Scientist: What surface does this minibinder cover on its target, a rubrerythrin diiron-binding domain-containing protein?

The target sequence is MVYRCLICGDTYISEGLSTCPFCGAHTQYMVKTEKWTDLNKGLELTDISRENGVTALEIELKNYAFYDAAALVAKNEDEDESRSLFRALAKVEGEHASVFKDILVQYPKFKIDEKAFATTFENFEESLRRETAAAKFYQVAEDAATETRMKQVFKALVEVETDHIIIDKAHLGIKD

The starting binder is NLTLEEIIQRLLNIQQASINNRDDPEILRQLIIEYKEMIDILIESKASGTVEPDKADELILFAKLKIEKIKKQLRRLAQ

The predicted pose of the binder on its target:
Amino acid sequence: MVYRCLICGDTYISEGLSTCPFCGAHTQYMVKTEKWTDLNKGLELTDISRENGVTALEIELKNYAFYDAAALVAKNEDEDESRSLFRALAKVEGEHASVFKDILVQYPKFKIDEKAFATTFENFEESLRRETAAAKFYQVAEDAATETRMKQVFKALVEVETDHIIIDKAHLGIKD
Amino acid sequence: NLTLEEIIQRLLNIQQASINNRDDPEILRQLIIEYKEMIDILIESKASGTVEPDKADELILFAKLKIEKIKKQLRRLAQ
């Protein structure tokens, strides 16, 4: 009935297990609320995981701003589906940013000045570039981490960004 | 008197509004009020037997957790 995500901590109503509708984490992270605990609180980070967490936060804030801008560009009548998708991706990136804010507790303020391209097709191309880069970054961060929780978070986000790559390719007509 | 299905749909509508308005503190504060009103409705529905106690308690917890998430977002917007 009500599930809670071990990655982002948000709750949802569902008749069965699903990916988290907020951060996209896969089903192994979805638990009933009574089994949930805040695994992002009170972490002692290694220097490399703190550095990677700060980098992750910046990436996610930039991607959040990019997807918000891309949704505004997708304004034509035949772009309703693309606009909704870009808004949904912005929400997901915002949830990822919140995860790293929870983990880091203290983090720098970033100047975020992201713009979208003039066309929705160009924005799917840019989305593919951003999601591919993010997936690679999270894999490197997982490999470098020694904390069990940080490996888990980074791995969960590799899975999410890989799902986004599949979505981008579908909208671009790229066959695998 | 609201059915279980109507209560769930109202909770989902508030959830969607919080997503759509994640950067608007005035709207977010109003959504907290709406979740609190839904908690009152659920408490009454549990007491009257309109909603099964376990389902009502689960949905009350859902609304309370959503209020806490909105409050966290409000604190971050104030930074």

Colleague: It covers strands with exposed hydrophobic side chains, neighbouring loops and a charged helical face. The complexes are modelled and every binding outcome is a prediction, not a measurement.

Scientist: The first trial gives the binder valine in place of Phe62 and leucine in place of Lys72. Phe62 rests on target Val2, Thr11, Tyr12 and Ile13; Lys72 pairs with target Asp102. Is binding unchanged?

Colleague: No, predicted binding goes down. Valine misses Tyr12, and leucine cannot form the salt bridge. Either loss could matter.

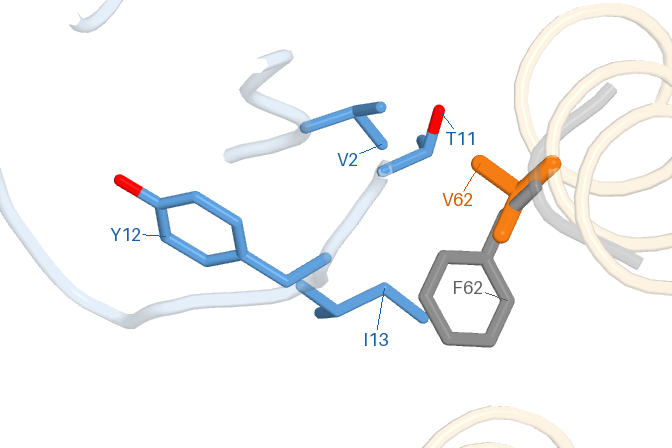
Valine in place of Phe62 beside target Val2, Thr11, Tyr12 and Ile13, with the old side chain gray, the new orange and target residues blue. Dashes in these pictures mark polar contacts in a single prediction; the text counts only contacts that most of the models share.

Scientist: Would aspartate in place of Leu12 and phenylalanine in place of Leu65 bind differently? Leu12 grazes target Ile13; Leu65 meets target Arg4 and Thr11.

Colleague: Yes, far more weakly, by prediction. Phenylalanine adds target Thr33, but aspartate has no lasting partner. A charge beside hydrophobic Ile13 may be costly, or the ring may fit poorly.

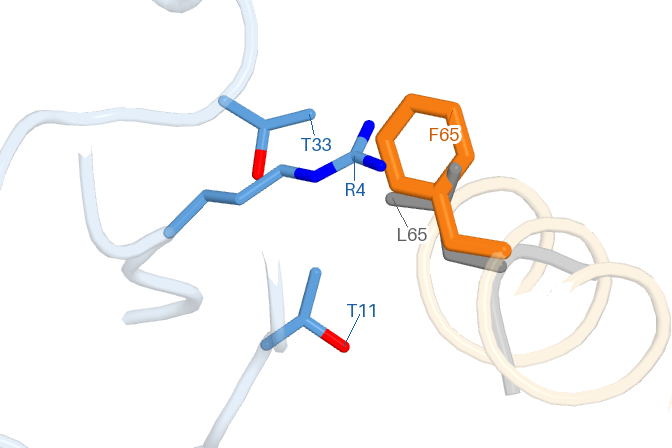
Phenylalanine in place of Leu65, with target Arg4, Thr11 and Thr33.

Scientist: Take phenylalanine in place of Gln15, leucine in place of Arg22 and alanine in place of Leu65. Gln15 touches target Phe22; Arg22 engages target Tyr64 and Asp68. Which binds tighter, this or the start?

Colleague: The start, by a wide predicted margin. Phenylalanine keeps Phe22, but leucine loses arginine's partners and alanine misses target Arg4, plausibly loosening both regions.

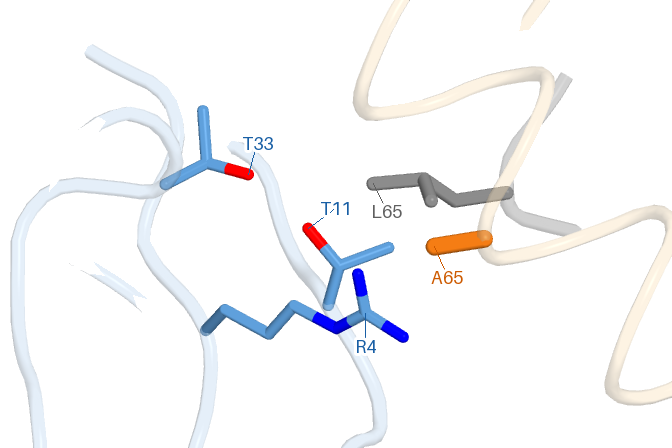
Alanine in place of Leu65, with target Arg4, Thr11 and Thr33.

Scientist: Would leucine in place of Ile8 and glutamate in place of Lys66 hurt? Ile8 touches target Met1 and Ile13; Lys66 holds target Asp10 and Thr11's backbone.

Colleague: Yes, they're predicted to hurt badly. Leucine loses Met1. Glutamate hydrogen-bonds to Thr11 but probably repels Asp10, lysine's salt-bridge partner.

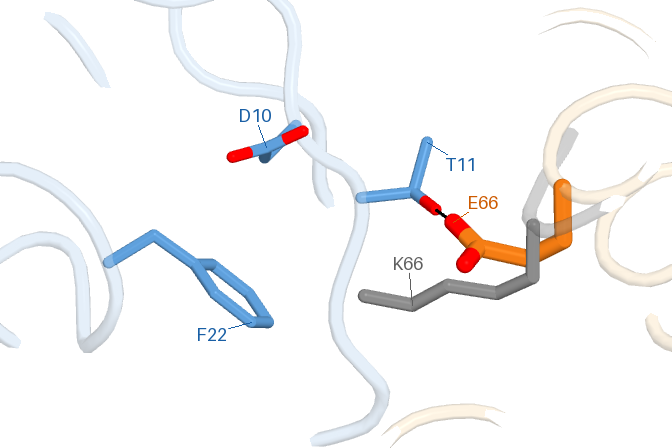
Glutamate in place of Lys66, with target Asp10, Thr11 and Phe22.

Scientist: Now leucine in place of Arg22, tyrosine in place of Glu58 and methionine in place of Arg76. Glu58 contacts target Met1 and Val2; Arg76 contacts target Ser98, Lys101 and Asp102. Is binding unchanged?

Colleague: No, predicted binding falls sharply. The binder cannot be placed reliably, so blaming the removal of polar anchors is only a guess.

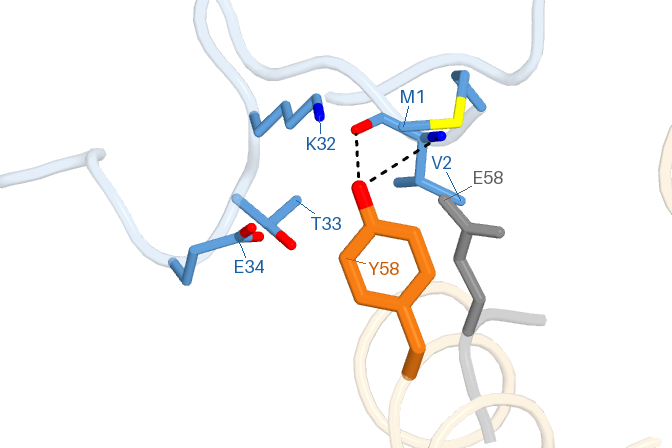
Tyrosine in place of Glu58, with target Met1, Val2 and Lys32.

Scientist: Would lysine in place of Gln15, glutamine in place of Arg22 and lysine in place of Arg76 make a difference? The originals reach target Phe22, Asp68 and Asp102, respectively.

Colleague: Yes, much weaker binding is expected. These mutations stay polar, yet no trustworthy arrangement emerges, leaving no contacts to explain the drop.

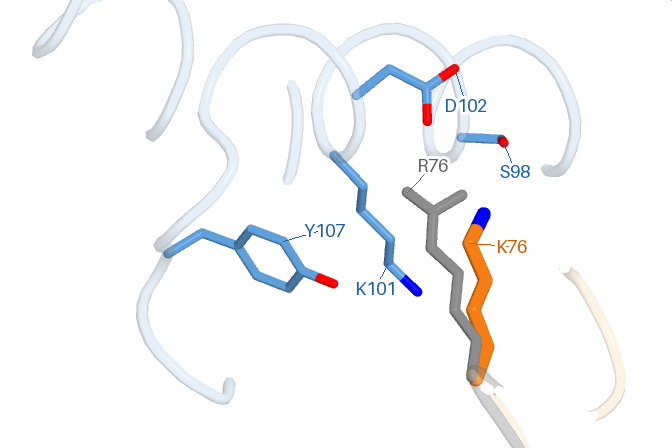
Lysine in place of Arg76, overlaid on the earlier design's pose, with target Ser98, Lys101 and Asp102.

Scientist: Consider aspartate in place of Asn20, which has no stable contact, and glutamate in place of Leu61, which touches target Thr33. Does this or the start bind tighter?

Colleague: The variant, by prediction, so it becomes the current lead and both mutations carry forward. Aspartate has no stable partner and glutamate only brushes Thr33, so their contacts don't explain it. Binder Glu58 gains a possibly helpful salt bridge to target Lys32, while binder Arg22 loses its hold on target Tyr64.

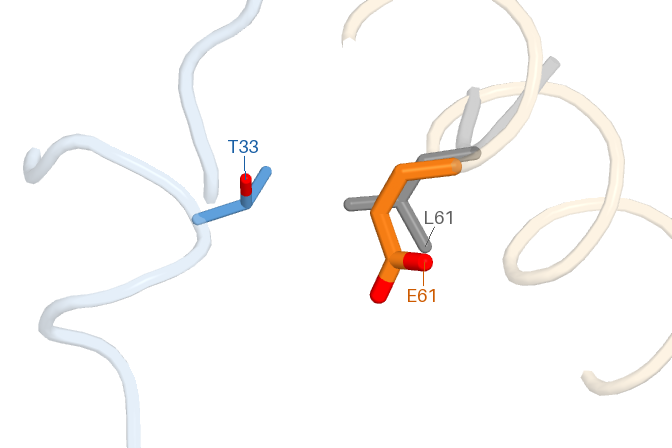
Glutamate in place of Leu61, with target Thr33.

Scientist: Would tryptophan in place of Ile8, phenylalanine in place of Arg76 and isoleucine in place of Gln79 hurt? Ile8 now touches target Ile13, Arg76 keeps its partners, and Gln79 skims target Tyr107.

Colleague: Yes, the predicted loss is large. Tryptophan adds target Met1 and Ser14, but phenylalanine only grazes target Lys101 and isoleucine finds no partner. Losing arginine's bonds to target Ser98 and Asp102 may outweigh the added packing.

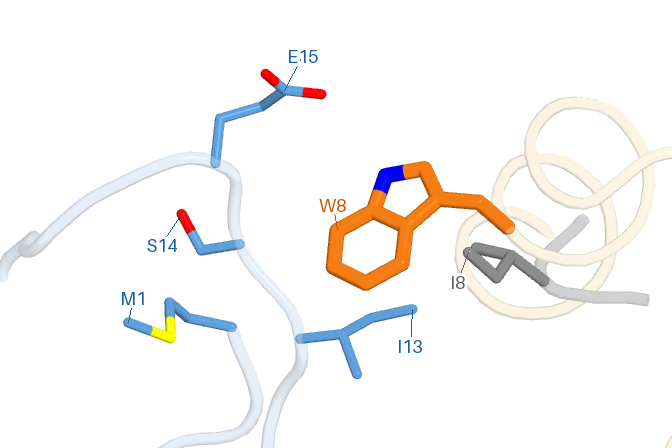
Tryptophan in place of Ile8, with target Met1, Ile13 and Ser14.

Scientist: Do tyrosine in place of Lys72 and lysine in place of Arg76 leave binding unchanged? Both originals form salt bridges with target Asp102.

Colleague: No, computed binding drops steeply. Tyrosine hydrogen-bonds to Asp102, while lysine merely brushes target Ser98. Both bridges vanish, suggesting that positive charge alone cannot replace arginine's reach.

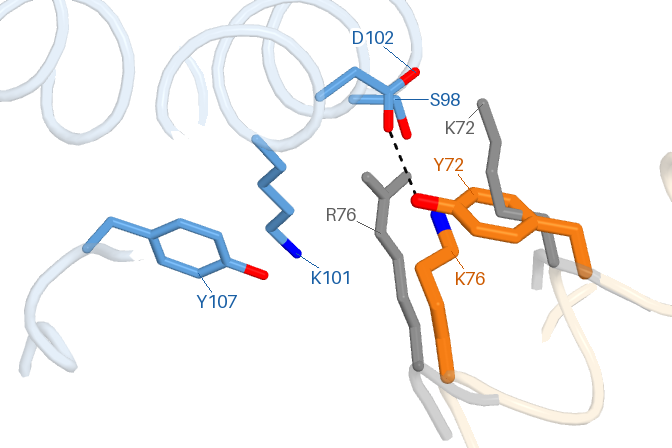
Lysine in place of Arg76 and tyrosine in place of Lys72, with target Ser98, Lys101 and Asp102.

Scientist: Would tryptophan in place of Ile19 and leucine in place of Lys69 bind differently? Ile19 lies against target Phe22 and Lys91; Lys69 bridges target Asp10 and Glu95.

Colleague: No, predicted binding is essentially the same, and the current lead stays. Tryptophan keeps isoleucine's partners; leucine touches Asp10 but loses both bridges. Binder Arg22 picks up Glu95, perhaps compensating.

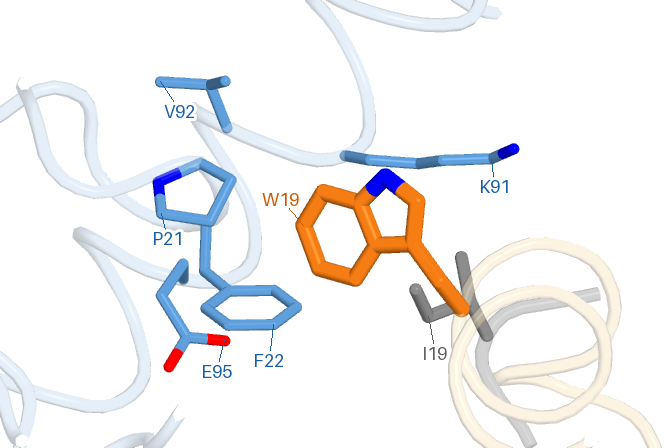
Tryptophan in place of Ile19, with target Pro21, Phe22 and Lys91.

Scientist: Take methionine in place of Glu58, isoleucine in place of Lys69 and alanine in place of Lys72. Between them, the originals pair with target Lys32, Asp10, Glu95 and Asp102. Does this or the current lead bind tighter?

Colleague: The current lead is predicted to, by far. The variant's placement is uncertain; stripping so many charged partners together may be too much.

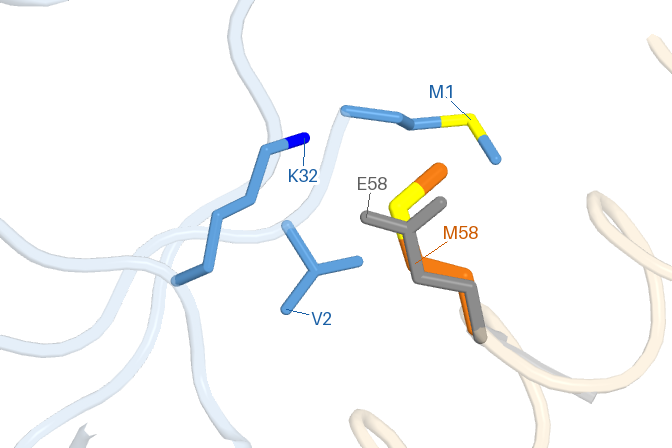
Methionine in place of Glu58, overlaid on the earlier design's pose, with target Met1, Val2 and Lys32.

Scientist: Would methionine in place of Lys55, aspartate in place of Glu58 and isoleucine in place of Lys69 hurt? Lys55 touches target Met1, Glu58 hydrogen-bonds to the target backbone at Met1 and Val2, and Lys69 has its acidic partners.

Colleague: Yes, they're predicted to hurt. Methionine loses contact, aspartate scarcely reaches Val2, and isoleucine rests on target Asp10 and Thr11 without salt bridges. Aspartate may be too short for glutamate's backbone bonds.

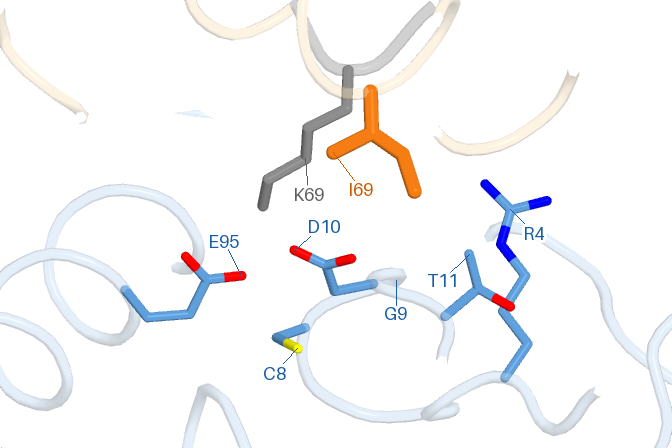
Isoleucine in place of Lys69, with target Asp10, Thr11 and Glu95.

Scientist: Is binding unchanged with tyrosine in place of Glu58, valine in place of Leu59 and tyrosine in place of Lys72? Leu59 covers target Met1 and Ile13; the others bridge to target Lys32 and Asp102.

Colleague: No, expected binding is far weaker, with no dependable arrangement to inspect. Neutral tyrosines cannot replace those salt bridges, which may contribute.

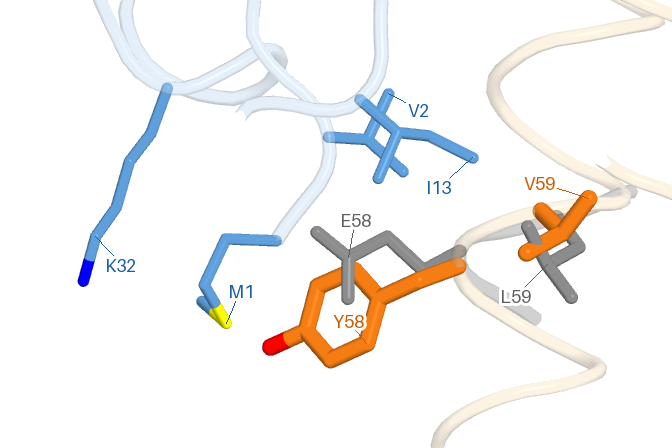
Tyrosine in place of Glu58 and valine in place of Leu59, with target Met1, Val2, Ile13 and Lys32.

Scientist: Would valine in place of Gln15 and leucine in place of Arg22 change binding? Gln15 meets target Phe22; Arg22 now only skims target Tyr64 and Gly94.

Colleague: Yes, modelled binding weakens greatly. Valine keeps Phe22 and leucine has no lasting contact, which explains little. Distant contacts with target Met1 and Lys32 disappear, so the binder may shift.

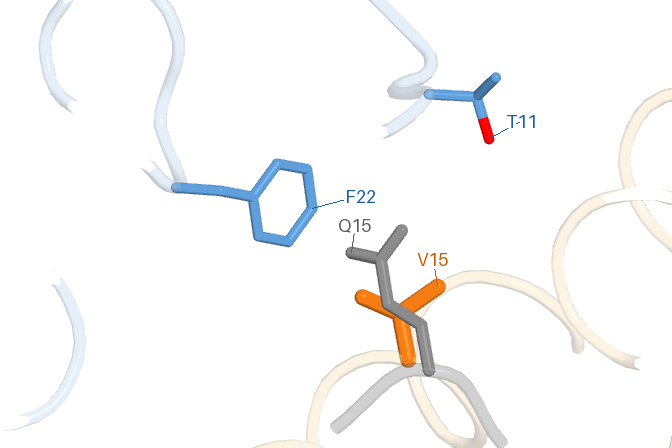
Valine in place of Gln15, with target Thr11 and Phe22.

Scientist: Consider tyrosine in place of Phe62, arginine in place of Lys66 and tyrosine in place of Arg76. On the target, Phe62 covers the strands, Lys66 holds Asp10 and Thr11, and Arg76 meets Ser98, Lys101 and Asp102. Does this or the current lead bind tighter?

Colleague: The variant is predicted to, and its mutations are kept. Tyr62 retains the strand contacts. Arg66 keeps the Asp10 bridge and lies against target Thr11 and Phe22. Tyr76 rests on Lys101 and hydrogen-bonds to Asp102's side chain and backbone. Combining packing with polar bonds probably helps, though no single mutation can take the credit.

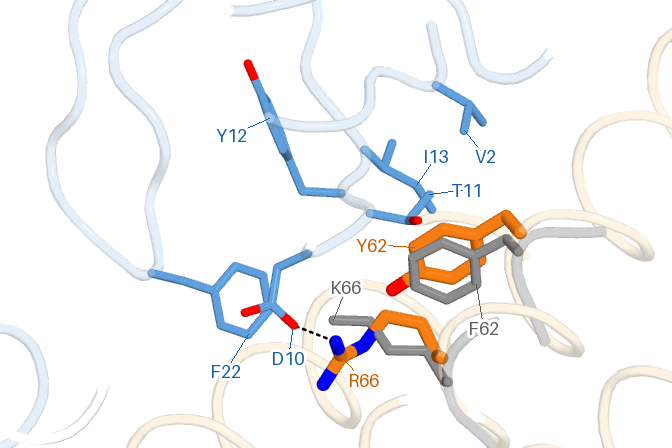
Tyrosine in place of Phe62 and arginine in place of Lys66, with target Val2, Asp10, Thr11, Tyr12, Ile13 and Phe22.

Scientist: Which design is best overall?

Colleague: That one, carrying Asp20, Glu61, Tyr62, Arg66 and Tyr76. It is predicted to bind far better than the start.

Its sequence is NLTLEEIIQRLLNIQQASIDNRDDPEILRQLIIEYKEMIDILIESKASGTVEPDKADELIEYAKLRIEKIKKQLRYLAQ

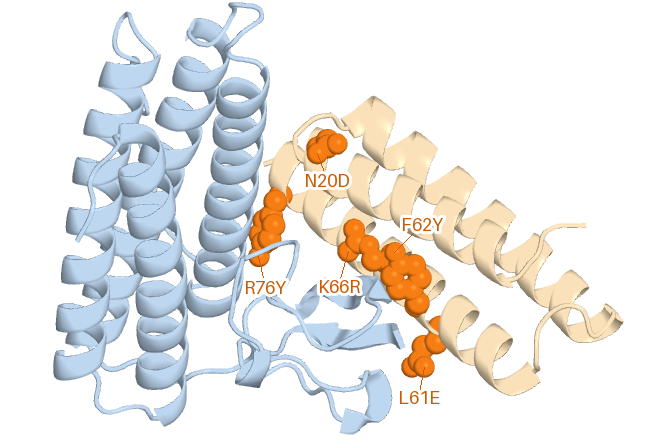
The final complex, target pale blue and binder pale orange, with side chains that differ from the start as orange spheres.

Scientist: So what does this target want from a binder?

Colleague: The predictions favor an aromatic ring at binder position 62 over the strands, leucine at 65 beside it, and glutamate at 58 near target Val2. They favor positive side chains at 66 and 72, facing target Asp10 and Asp102, while the charge at 69 looks more negotiable. Position 76 suits arginine or tyrosine, which both lean on target Lys101 and bond to Asp102. Binder Gln15 and a hydrophobic residue at 19 cover target Phe22, with binder Arg22 against the helical face.

Avoid acid at 66, leucine at 22, shrinking 58, 62 or 65, and removing several salt bridges together. Every trial combines mutations, so these preferences remain inferences.